Scientist: The target is the DUF4253 domain-containing protein from Aneurinibacillus migulanus.

Target sequence: MNLIEAVKEFETLANQPVRPYSTVDFGRGKKEGVYSVLVDAIDAYEIITSLRSKLGNELITFIGTTNFLSDDAPEDGMVEVVLGKGESQFDILRIAETDACNYDMMTEELIEKLQEYDRAFGIDITQAETDTVQFFLKNEPEDWKWFCKDLYDFCPDIVDQGCGNLEVLESEIKKRKAVFLWWD

Starting minibinder: MNAWQRVRAAVGRTPDLFVEARLFRRAKYRQVREIRRRTGVVVPRKDYRSLELSEEDIELLIELYRRYEARR

Computed backbone of the complex, before any changes:
């Protein structure tokens, strides 16, 4: 499926107008050949799951913006689903231009760490914005205490501005089989 | 005690990490959007950490967290 065919399928699945993807609200430019739709948050995972089953190796889709800044922001409960060219799930962060600016980590440094986790136990990146990434665990890490400590070093805010301890972090990841990262 | 410590204290227990981190992020984004709406100023992302939440924001976070806990 090429990009033109994928955009048509995207519009059909979402039943919403397709628009160019933009992160201009964060001082970033438009992305050529990247498209988005606004959907009800409850539908977002089903849409990316369905689309991913049809996409080839040169297209990626993910949940994008969930907290809008502009005056014309959509109503609560709407999120962005994104479709664009990419050769791997790590291109999701390149499209979203995800970084940890207050921790001196640029997009490619975040990708390098995520690749380490992917090699160790496999991850499935499903959502990214300018300051957040969410991924599912494909397998359990060999050492949960090491993983949670490593994750805290990588993304302190999910502990320091969340539960405040590694034991709760471990429990929540085990329950959800997923990790939410946010750099303040 | 900062706003996040006050929310945790008012709830009275260790929050669920992913729910609380998402709510804290949401509150900061609401502040940034409100500043833009009121003044036209777009707060640079590096400055989000310096934002202080209003008393209204803190009360909203406490209420949202309590409702989440009630459904668990």
């Amino acid at each position: 499926m090429n990009l033109i065919e994928a955009v048509k399928e995207f519009e059909t699945l979402a039943n919403q107008p397709v628009r160019p993807y933009s992160t201009v609200d964060f001082g970033r430019g438009k992305k050529e050949g990247v498209y988005s739709v606004l959907v009800d948050a409850i539908d977002a995972y089903e849409i990316i799951t369905s689309l991913r089953s049809k996409l080839g190796n040169e297209l990626i889709t993910f949940i994008g913006t969930t907290n809008f800044l502009s005056d014309d922001a959509p109503e609560d409960g709407m999120v962005e689903v994104v479709l664009g060219k990419g050769e791997s799930q790590f291109d999701i962060l390149r499209i979203a231009e995800t970084d940890a600016c207050n921790y001196d980590m640029m997009t490619e440094e975040l990708i390098e760490k995520l690749q380490e986790y992917d090699r160790a136990f496999g991850i499935d990146i499903t959502q990214a914005e300018t300051d957040t990434v969410q991924f599912f665990l494909k397998n359990e890490p060999e050492d949960w205490k090491w993983f949670c400590k490593d994750l805290y070093d990588f993304c302190p805010d999910i502990v320091d501005q969340g539960c405040g301890n590694l034991e709760v972090l471990e429990s929540e990841i085990k329950k959800r089989k997923a990790v939410f990262l946010w750099w303040d | 005690m900062n706003a996040w410590q006050r929310v945790r204290a008012a709830v009275g227990r260790t929050p669920d990490l992913f729910v609380e981190a998402r709510l804290f992020r949401r509150a900061k984004y609401r502040q940034v959007r409100e500043i833009r709406r009121r003044t036209g100023v777009v707060v640079p992302r590096k400055d989000y950490r310096s934002l202080e939440l209003s008393e209204e924001d803190i009360e909203l976070l406490i209420e949202l967290y309590r409702r989440y806990e009630a459904r668990r």

Colleague: Every structure and effect on binding here comes from computational prediction, not measurement.

Scientist: Does R45L+R49H represent an improvement in binding?

Colleague: No, a predicted regression, and the mutant cannot be placed reliably on the target. In the binder's third helix, Arg45 forms a salt bridge with target Asp99 and hydrogen-bonds to Thr130, while Arg49 pairs with target Asp157 and hydrogen-bonds to Tyr103. Leucine and a mostly neutral histidine probably suit this acidic surface less well. The starting design remains the reference.

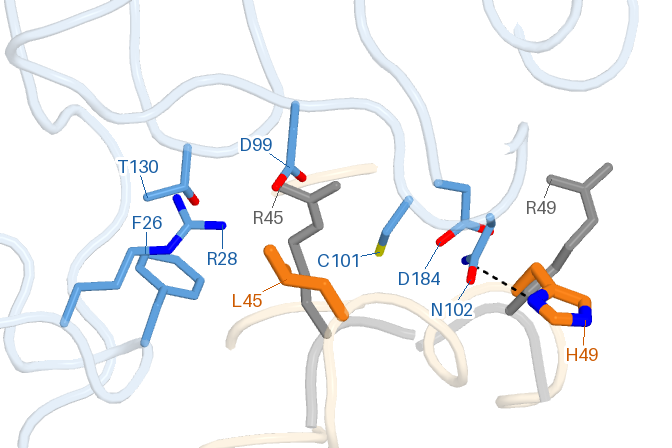
R45L+R49H near target Asp99, Thr130 and Asp184, with old side chains gray, new ones orange and target residues blue. Each close-up shows one of several predicted models, with close polar atoms joined by dashes; a bond that most other predictions lack is treated as absent in the text.

Scientist: Can I order T14E+K28H+Y48N without worrying about losing binding?

Colleague: No, binding is predicted to drop, and the docking becomes uncertain. Binder Thr14, in a loop, and Tyr48, in the third helix, only graze the target. Lys28, in the second helix, lies against target Trp182 and pairs with Asp184. Losing its reach and charge is a plausible cause, though the substitutions aren't separated.

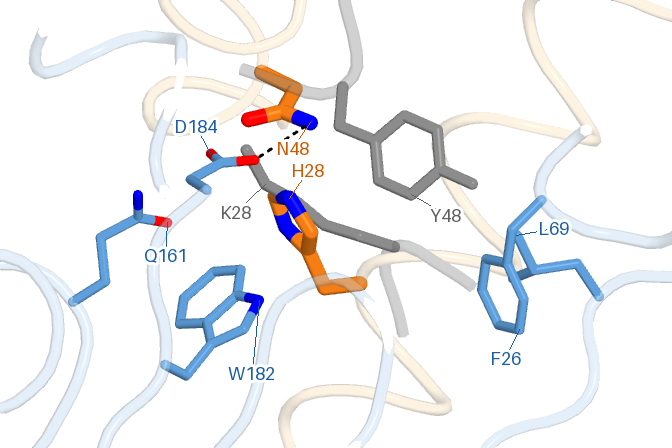
K28H+Y48N with target Phe26, Trp182 and Asp184.

Scientist: How does E20D+A21L change affinity?

Colleague: It probably raises it a great deal. In the second helix, Ala21 touches only target Phe180, whereas leucine also reaches Ile158 and Gly162, apparently filling a hydrophobic space. Asp20 gives up glutamate's contact with target Gly162. Elsewhere, binder Trp4 and Arg25 gain hydrogen bonds to the target's Gln161 backbone and Thr66, respectively. Leucine is the likelier contributor, but both substitutions enter the new reference.

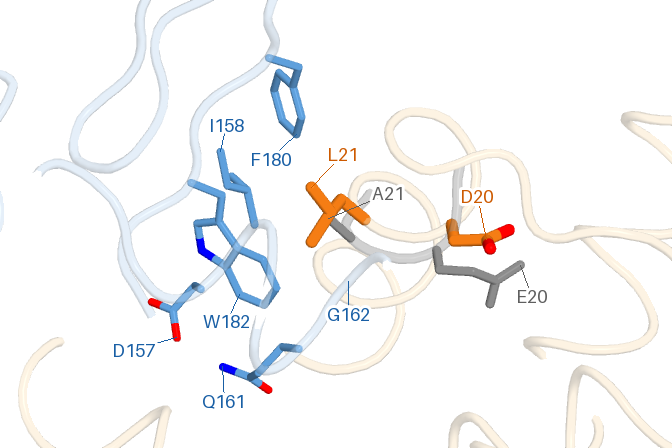
E20D+A21L with target Ile158, Gly162 and Phe180.

Scientist: What does L21A+R22M+F24K do to affinity?

Colleague: It lowers predicted affinity sharply, and the binder shifts position. Along the second helix, Ala21 loses leucine's hydrophobic contacts, and Lys24 abandons phenylalanine's place against target Gln161 and Trp182. Met22 touches target Trp182 instead of Phe180 and lacks arginine's hydrogen bond to Gln134. I suspect too much nonpolar surface is removed to hold the helix in place.

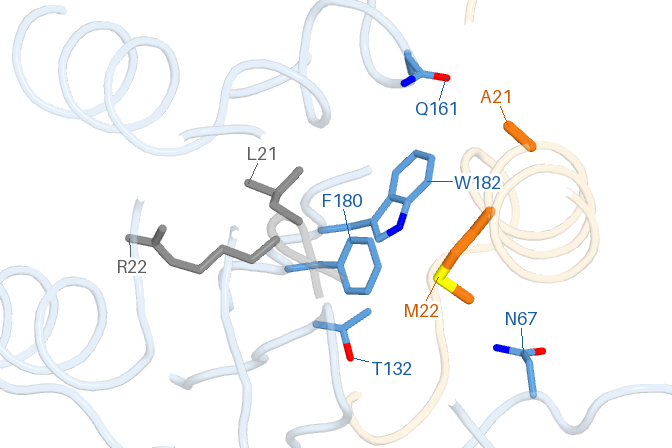
L21A+R22M near target Gln161, Phe180 and Trp182, with the old binder laid onto the new pose.

Scientist: Does W4Y+F24P+Y48L undermine what the reference does well?

Colleague: Yes, severely in the prediction, which finds no dependable binding arrangement. In the reference, first-helix Trp4 rests against target Gln161 and hydrogen-bonds to its backbone, which tyrosine may not reproduce. Binder Tyr48 contributes little contact. Pro24 is my main suspect, since it removes the ring beside target Trp182 and probably distorts the second helix.

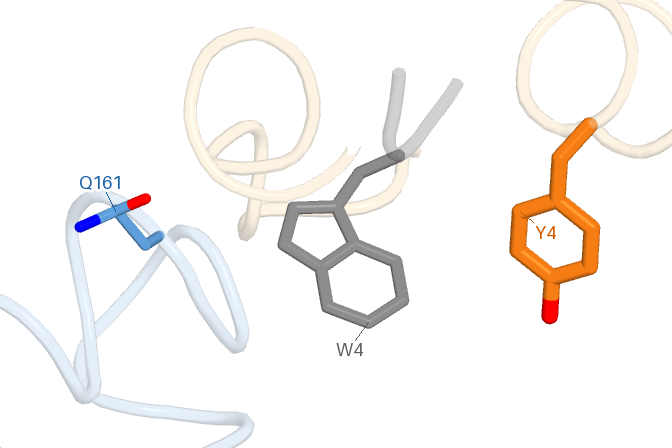
W4Y beside target Gln161, with the mutant laid onto the earlier design's pose.

Scientist: Tell me whether L21A+R22G+Y29K improves affinity.

Colleague: No, predicted affinity drops steeply, with no trustworthy placement. Binder Leu21 and Arg22 both cover target Phe180, and their replacements are small, with glycine also tending to weaken helices. Farther along the second helix, Tyr29 contacts target Phe26, Asn67 and Leu69 and hydrogen-bonds to Asp131. Lysine may fit that partly nonpolar patch poorly.

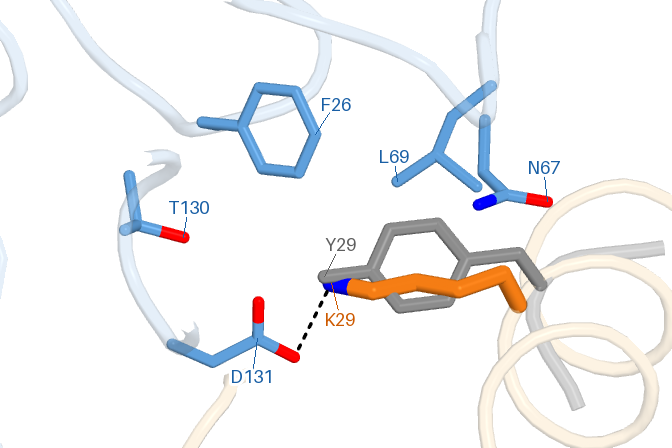
Y29K with target Phe26, Asn67, Leu69 and Asp131.

Scientist: Is L21A+F24A+Y29K an improvement?

Colleague: No, a large predicted regression, again without a settled position on the target. Binder Arg22 stays this time, but the alanines strip away side chains that cover target Ile158, Phe180 and Trp182, and the Tyr29 ring goes too. That suggests the helix's hydrophobic face matters, without showing which loss costs most.

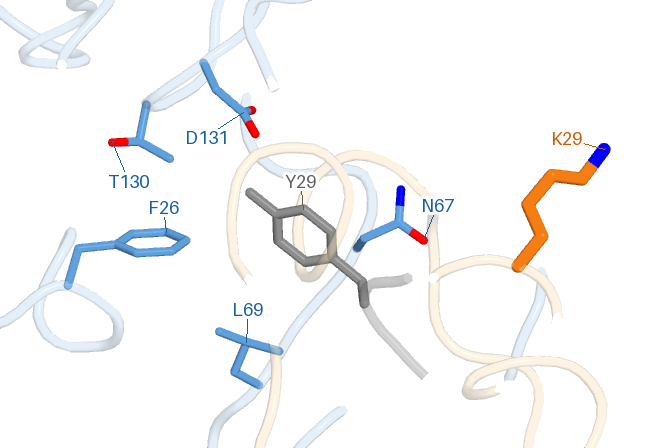
Y29K near target Asn67, Leu69 and Asp131, with the mutant laid onto the earlier design's pose.

Scientist: Can I order D20Q+R22M+Y48L+R71K without risking binding?

Colleague: Yes, binding should improve, by the prediction. Where Asp20 has no lasting contact, Gln20 hydrogen-bonds to the target's Cys163 backbone. Met22 loses the bond to target Gln134 but keeps Phe180, a suitable partner for a nonpolar chain. Leu48 settles against target Phe26, while position 71, in the fourth helix, stays clear of the interface. Binder Arg8 loses its bond to target Gly162. None earns credit alone, and all four join the reference.

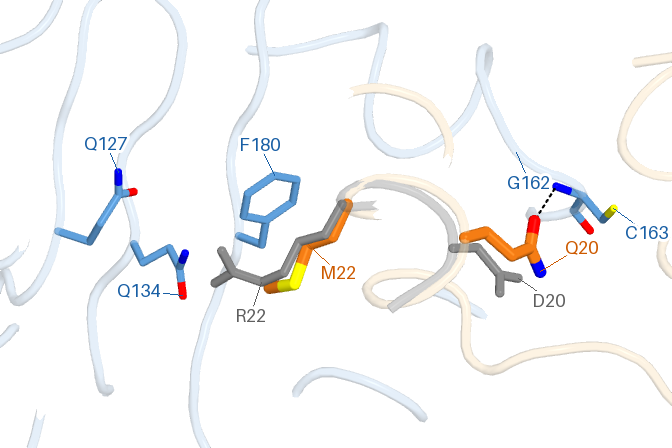
D20Q+R22M with target Gln134, Cys163 and Phe180.

Scientist: How does V19A+R45P change affinity?

Colleague: It probably lowers it substantially. Second-helix Val19 only brushes the target, and alanine makes no stable contact. Pro45 keeps target Phe26 but loses arginine's salt bridge and backbone hydrogen bond with Asp99, along with contacts to Cys101, Thr130 and Asp131. That looks the costlier substitution, and proline may also disturb the third helix.

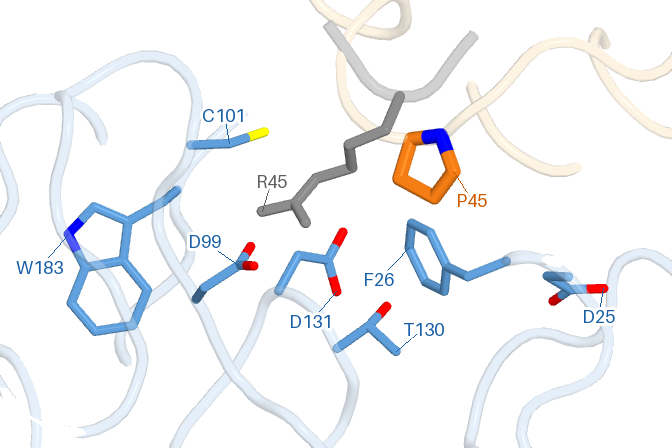
R45P with target Phe26, Asp99, Thr130 and Asp131.

Scientist: What does F18M+K46T do to affinity?

Colleague: It lowers it in the prediction. Phe18, in the second helix, nestles among target Leu169, Glu172, Ile173, Arg176, Val179 and Phe180. Methionine retains only Arg176 and Phe180, suggesting that a flexible chain fills this largely hydrophobic pocket less well than a ring. In the third helix, Thr46 also loses the backbone hydrogen bond that Lys46 makes to target Asn102.

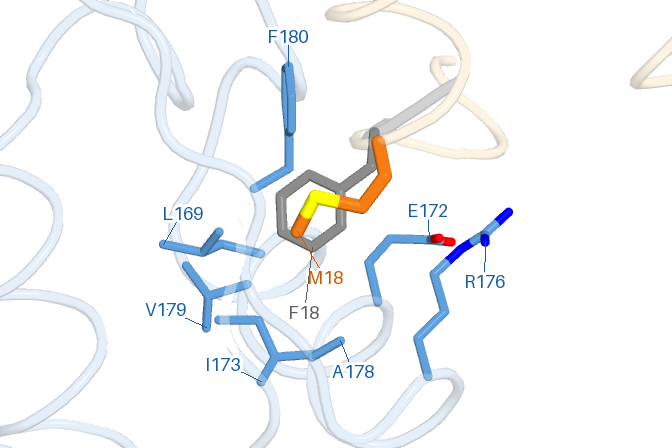
F18M with target Leu169, Ile173, Arg176 and Phe180.

Scientist: Does D16E+F18I+K28H undermine the reference?

Colleague: Yes, the predicted loss is large, and no convincing complex emerges. Glu16 preserves the charge of the loop aspartate that pairs with target Lys175 and Arg176. The likelier problems are Ile18, whose branched shape may not fill phenylalanine's pocket, and His28, which probably forfeits the salt bridge to target Asp184.

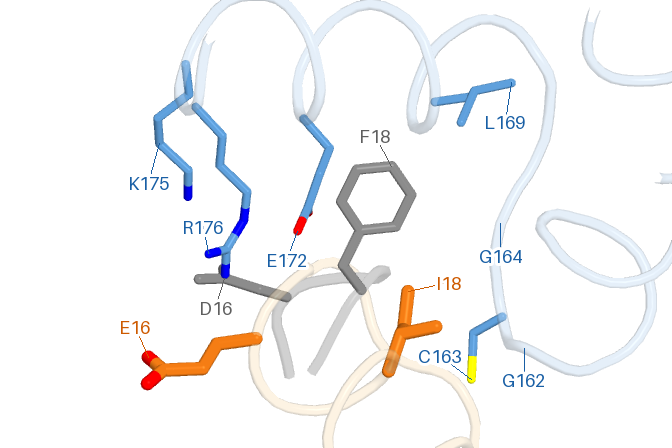
D16E+F18I near target Leu169, Lys175 and Arg176, with the mutant laid onto the earlier design's pose.

Scientist: Would W4L+R30K+R45Y improve affinity?

Colleague: No, computed affinity falls heavily, and the binder's placement is unreliable. Leu4 cannot offer tryptophan's side-chain hydrogen bond at target Gln161. Second-helix Arg30 pairs with target Asp76, which lysine could in principle do too. Tyr45 removes the positive charge facing target Asp99. Leucine, proline and tyrosine at binder position 45 all accompany losses, which points to arginine, though none appears alone.

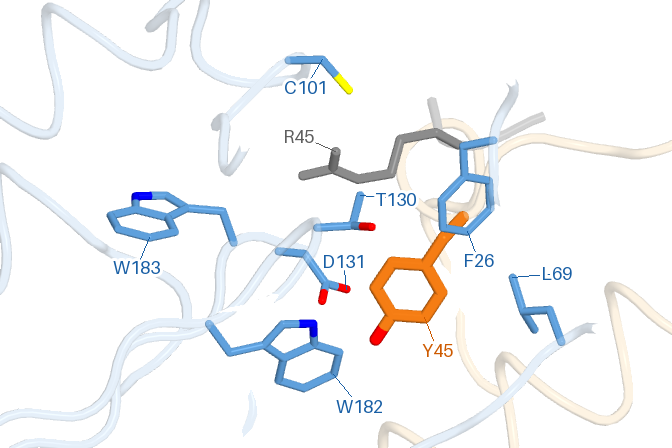
R45Y near target Cys101, Thr130 and Asp131, with the mutant laid onto the earlier design's pose.

Scientist: Does M22R+F24P represent an improvement?

Colleague: No, a major predicted regression, with no well-defined docking. Arg22 replaces methionine at target Phe180, but earlier references accommodate that arginine. Suspicion therefore falls on Pro24, which again removes the ring against target Gln161 and Trp182 and lacks the backbone NH needed in mid-helix.

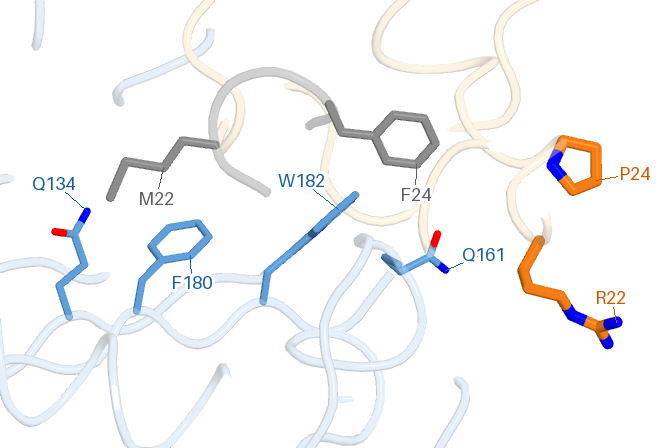
M22R+F24P near target Gln161, Phe180 and Trp182, with the mutant laid onto the earlier design's pose.

Scientist: Is D16E+Q20F+Y29T safe to order without losing binding?

Colleague: Yes, predicted binding improves greatly. Glu16 keeps the salt bridge to target Arg176, though not Lys175. Phe20 trades the hydrogen bond at target Cys163 for contact with Gly162, whose exposed backbone may suit a flat ring. Thr29 retains target Asn67 and Leu69 but loses Phe26 and the bond to Asp131. Binder Leu17 gains target Gly162 and Cys163, and binder Arg25 gains Asn67. These exchanges don't readily explain so large a gain. All three carry into the reference.

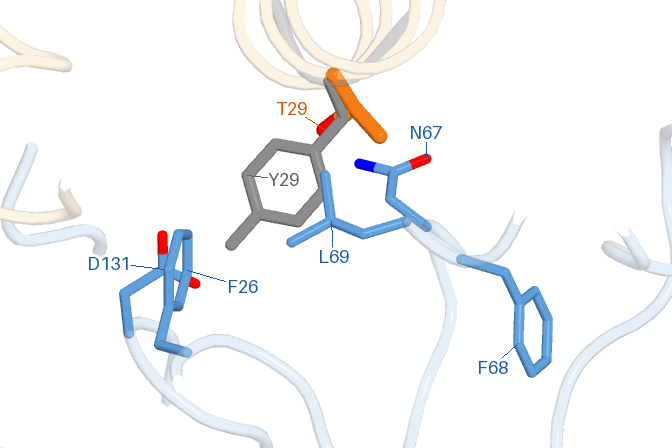
Y29T with target Phe26, Asn67, Leu69 and Asp131.

Scientist: How does F18K+K28L change affinity?

Colleague: It probably lowers it drastically, and the prediction cannot position the binder with any assurance. Lys18 would put a charge into the pocket lined by target Leu169, Ile173, Val179 and Phe180. Leu28 might still touch target Trp182 but cannot pair with Asp184. Both look chemically mismatched, so the reference stays.

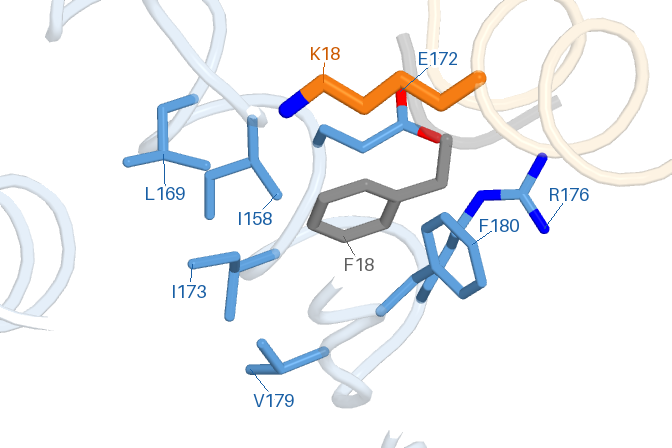
F18K near target Leu169, Ile173 and Phe180, with the mutant laid onto the earlier design's pose.

Scientist: Which design comes out best overall?

Colleague: The one carrying D16E+E20F+A21L+R22M+Y29T+Y48L+R71K relative to the start. Its predicted binding is far better, with a confidently modelled interface.

Final sequence: MNAWQRVRAAVGRTPELFVFLMLFRRAKTRQVREIRRRTGVVVPRKDLRSLELSEEDIELLIELYRRYEAKR

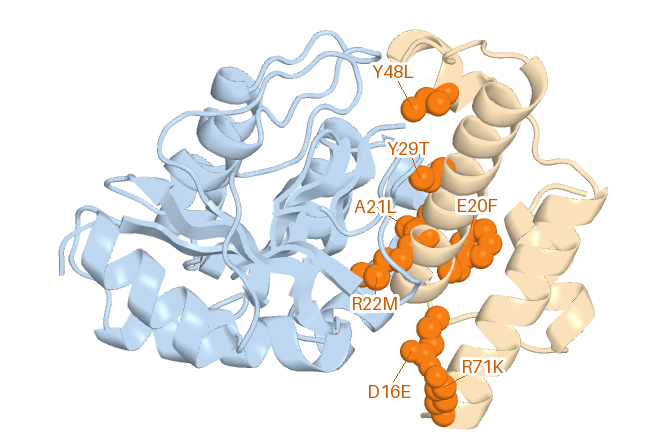
The whole final complex, with the target pale blue, the binder pale orange and side chains that differ from the start as orange spheres.

Scientist: What does this target want from a binder?

Colleague: The predictions favor an intact second helix with a bulky hydrophobic face. Binder Phe18 fills the pocket around target Leu169 and Ile173, Leu21 covers Ile158 and Phe180, and Phe24 lies against Trp182. Binder Trp4, Leu17 and Phe20 gather around target Gly162, with Met22 at Phe180 and Leu48 at Phe26.

Around that core, they favor long, positive side chains facing target acids: Arg25 at Glu129 and Asp131, Lys28 at Asp184, and Arg45 at Asp99. An acidic residue at binder position 16 complements target Arg176. Positions 20 and 22 accept varied chemistry, and threonine suffices at 29.

They disfavor proline in the contacting helices, shrinking or charging the hydrophobic anchors, and removing the positive charge at 28 or 45. Since every mutant combines substitutions, each single-position preference remains an inference.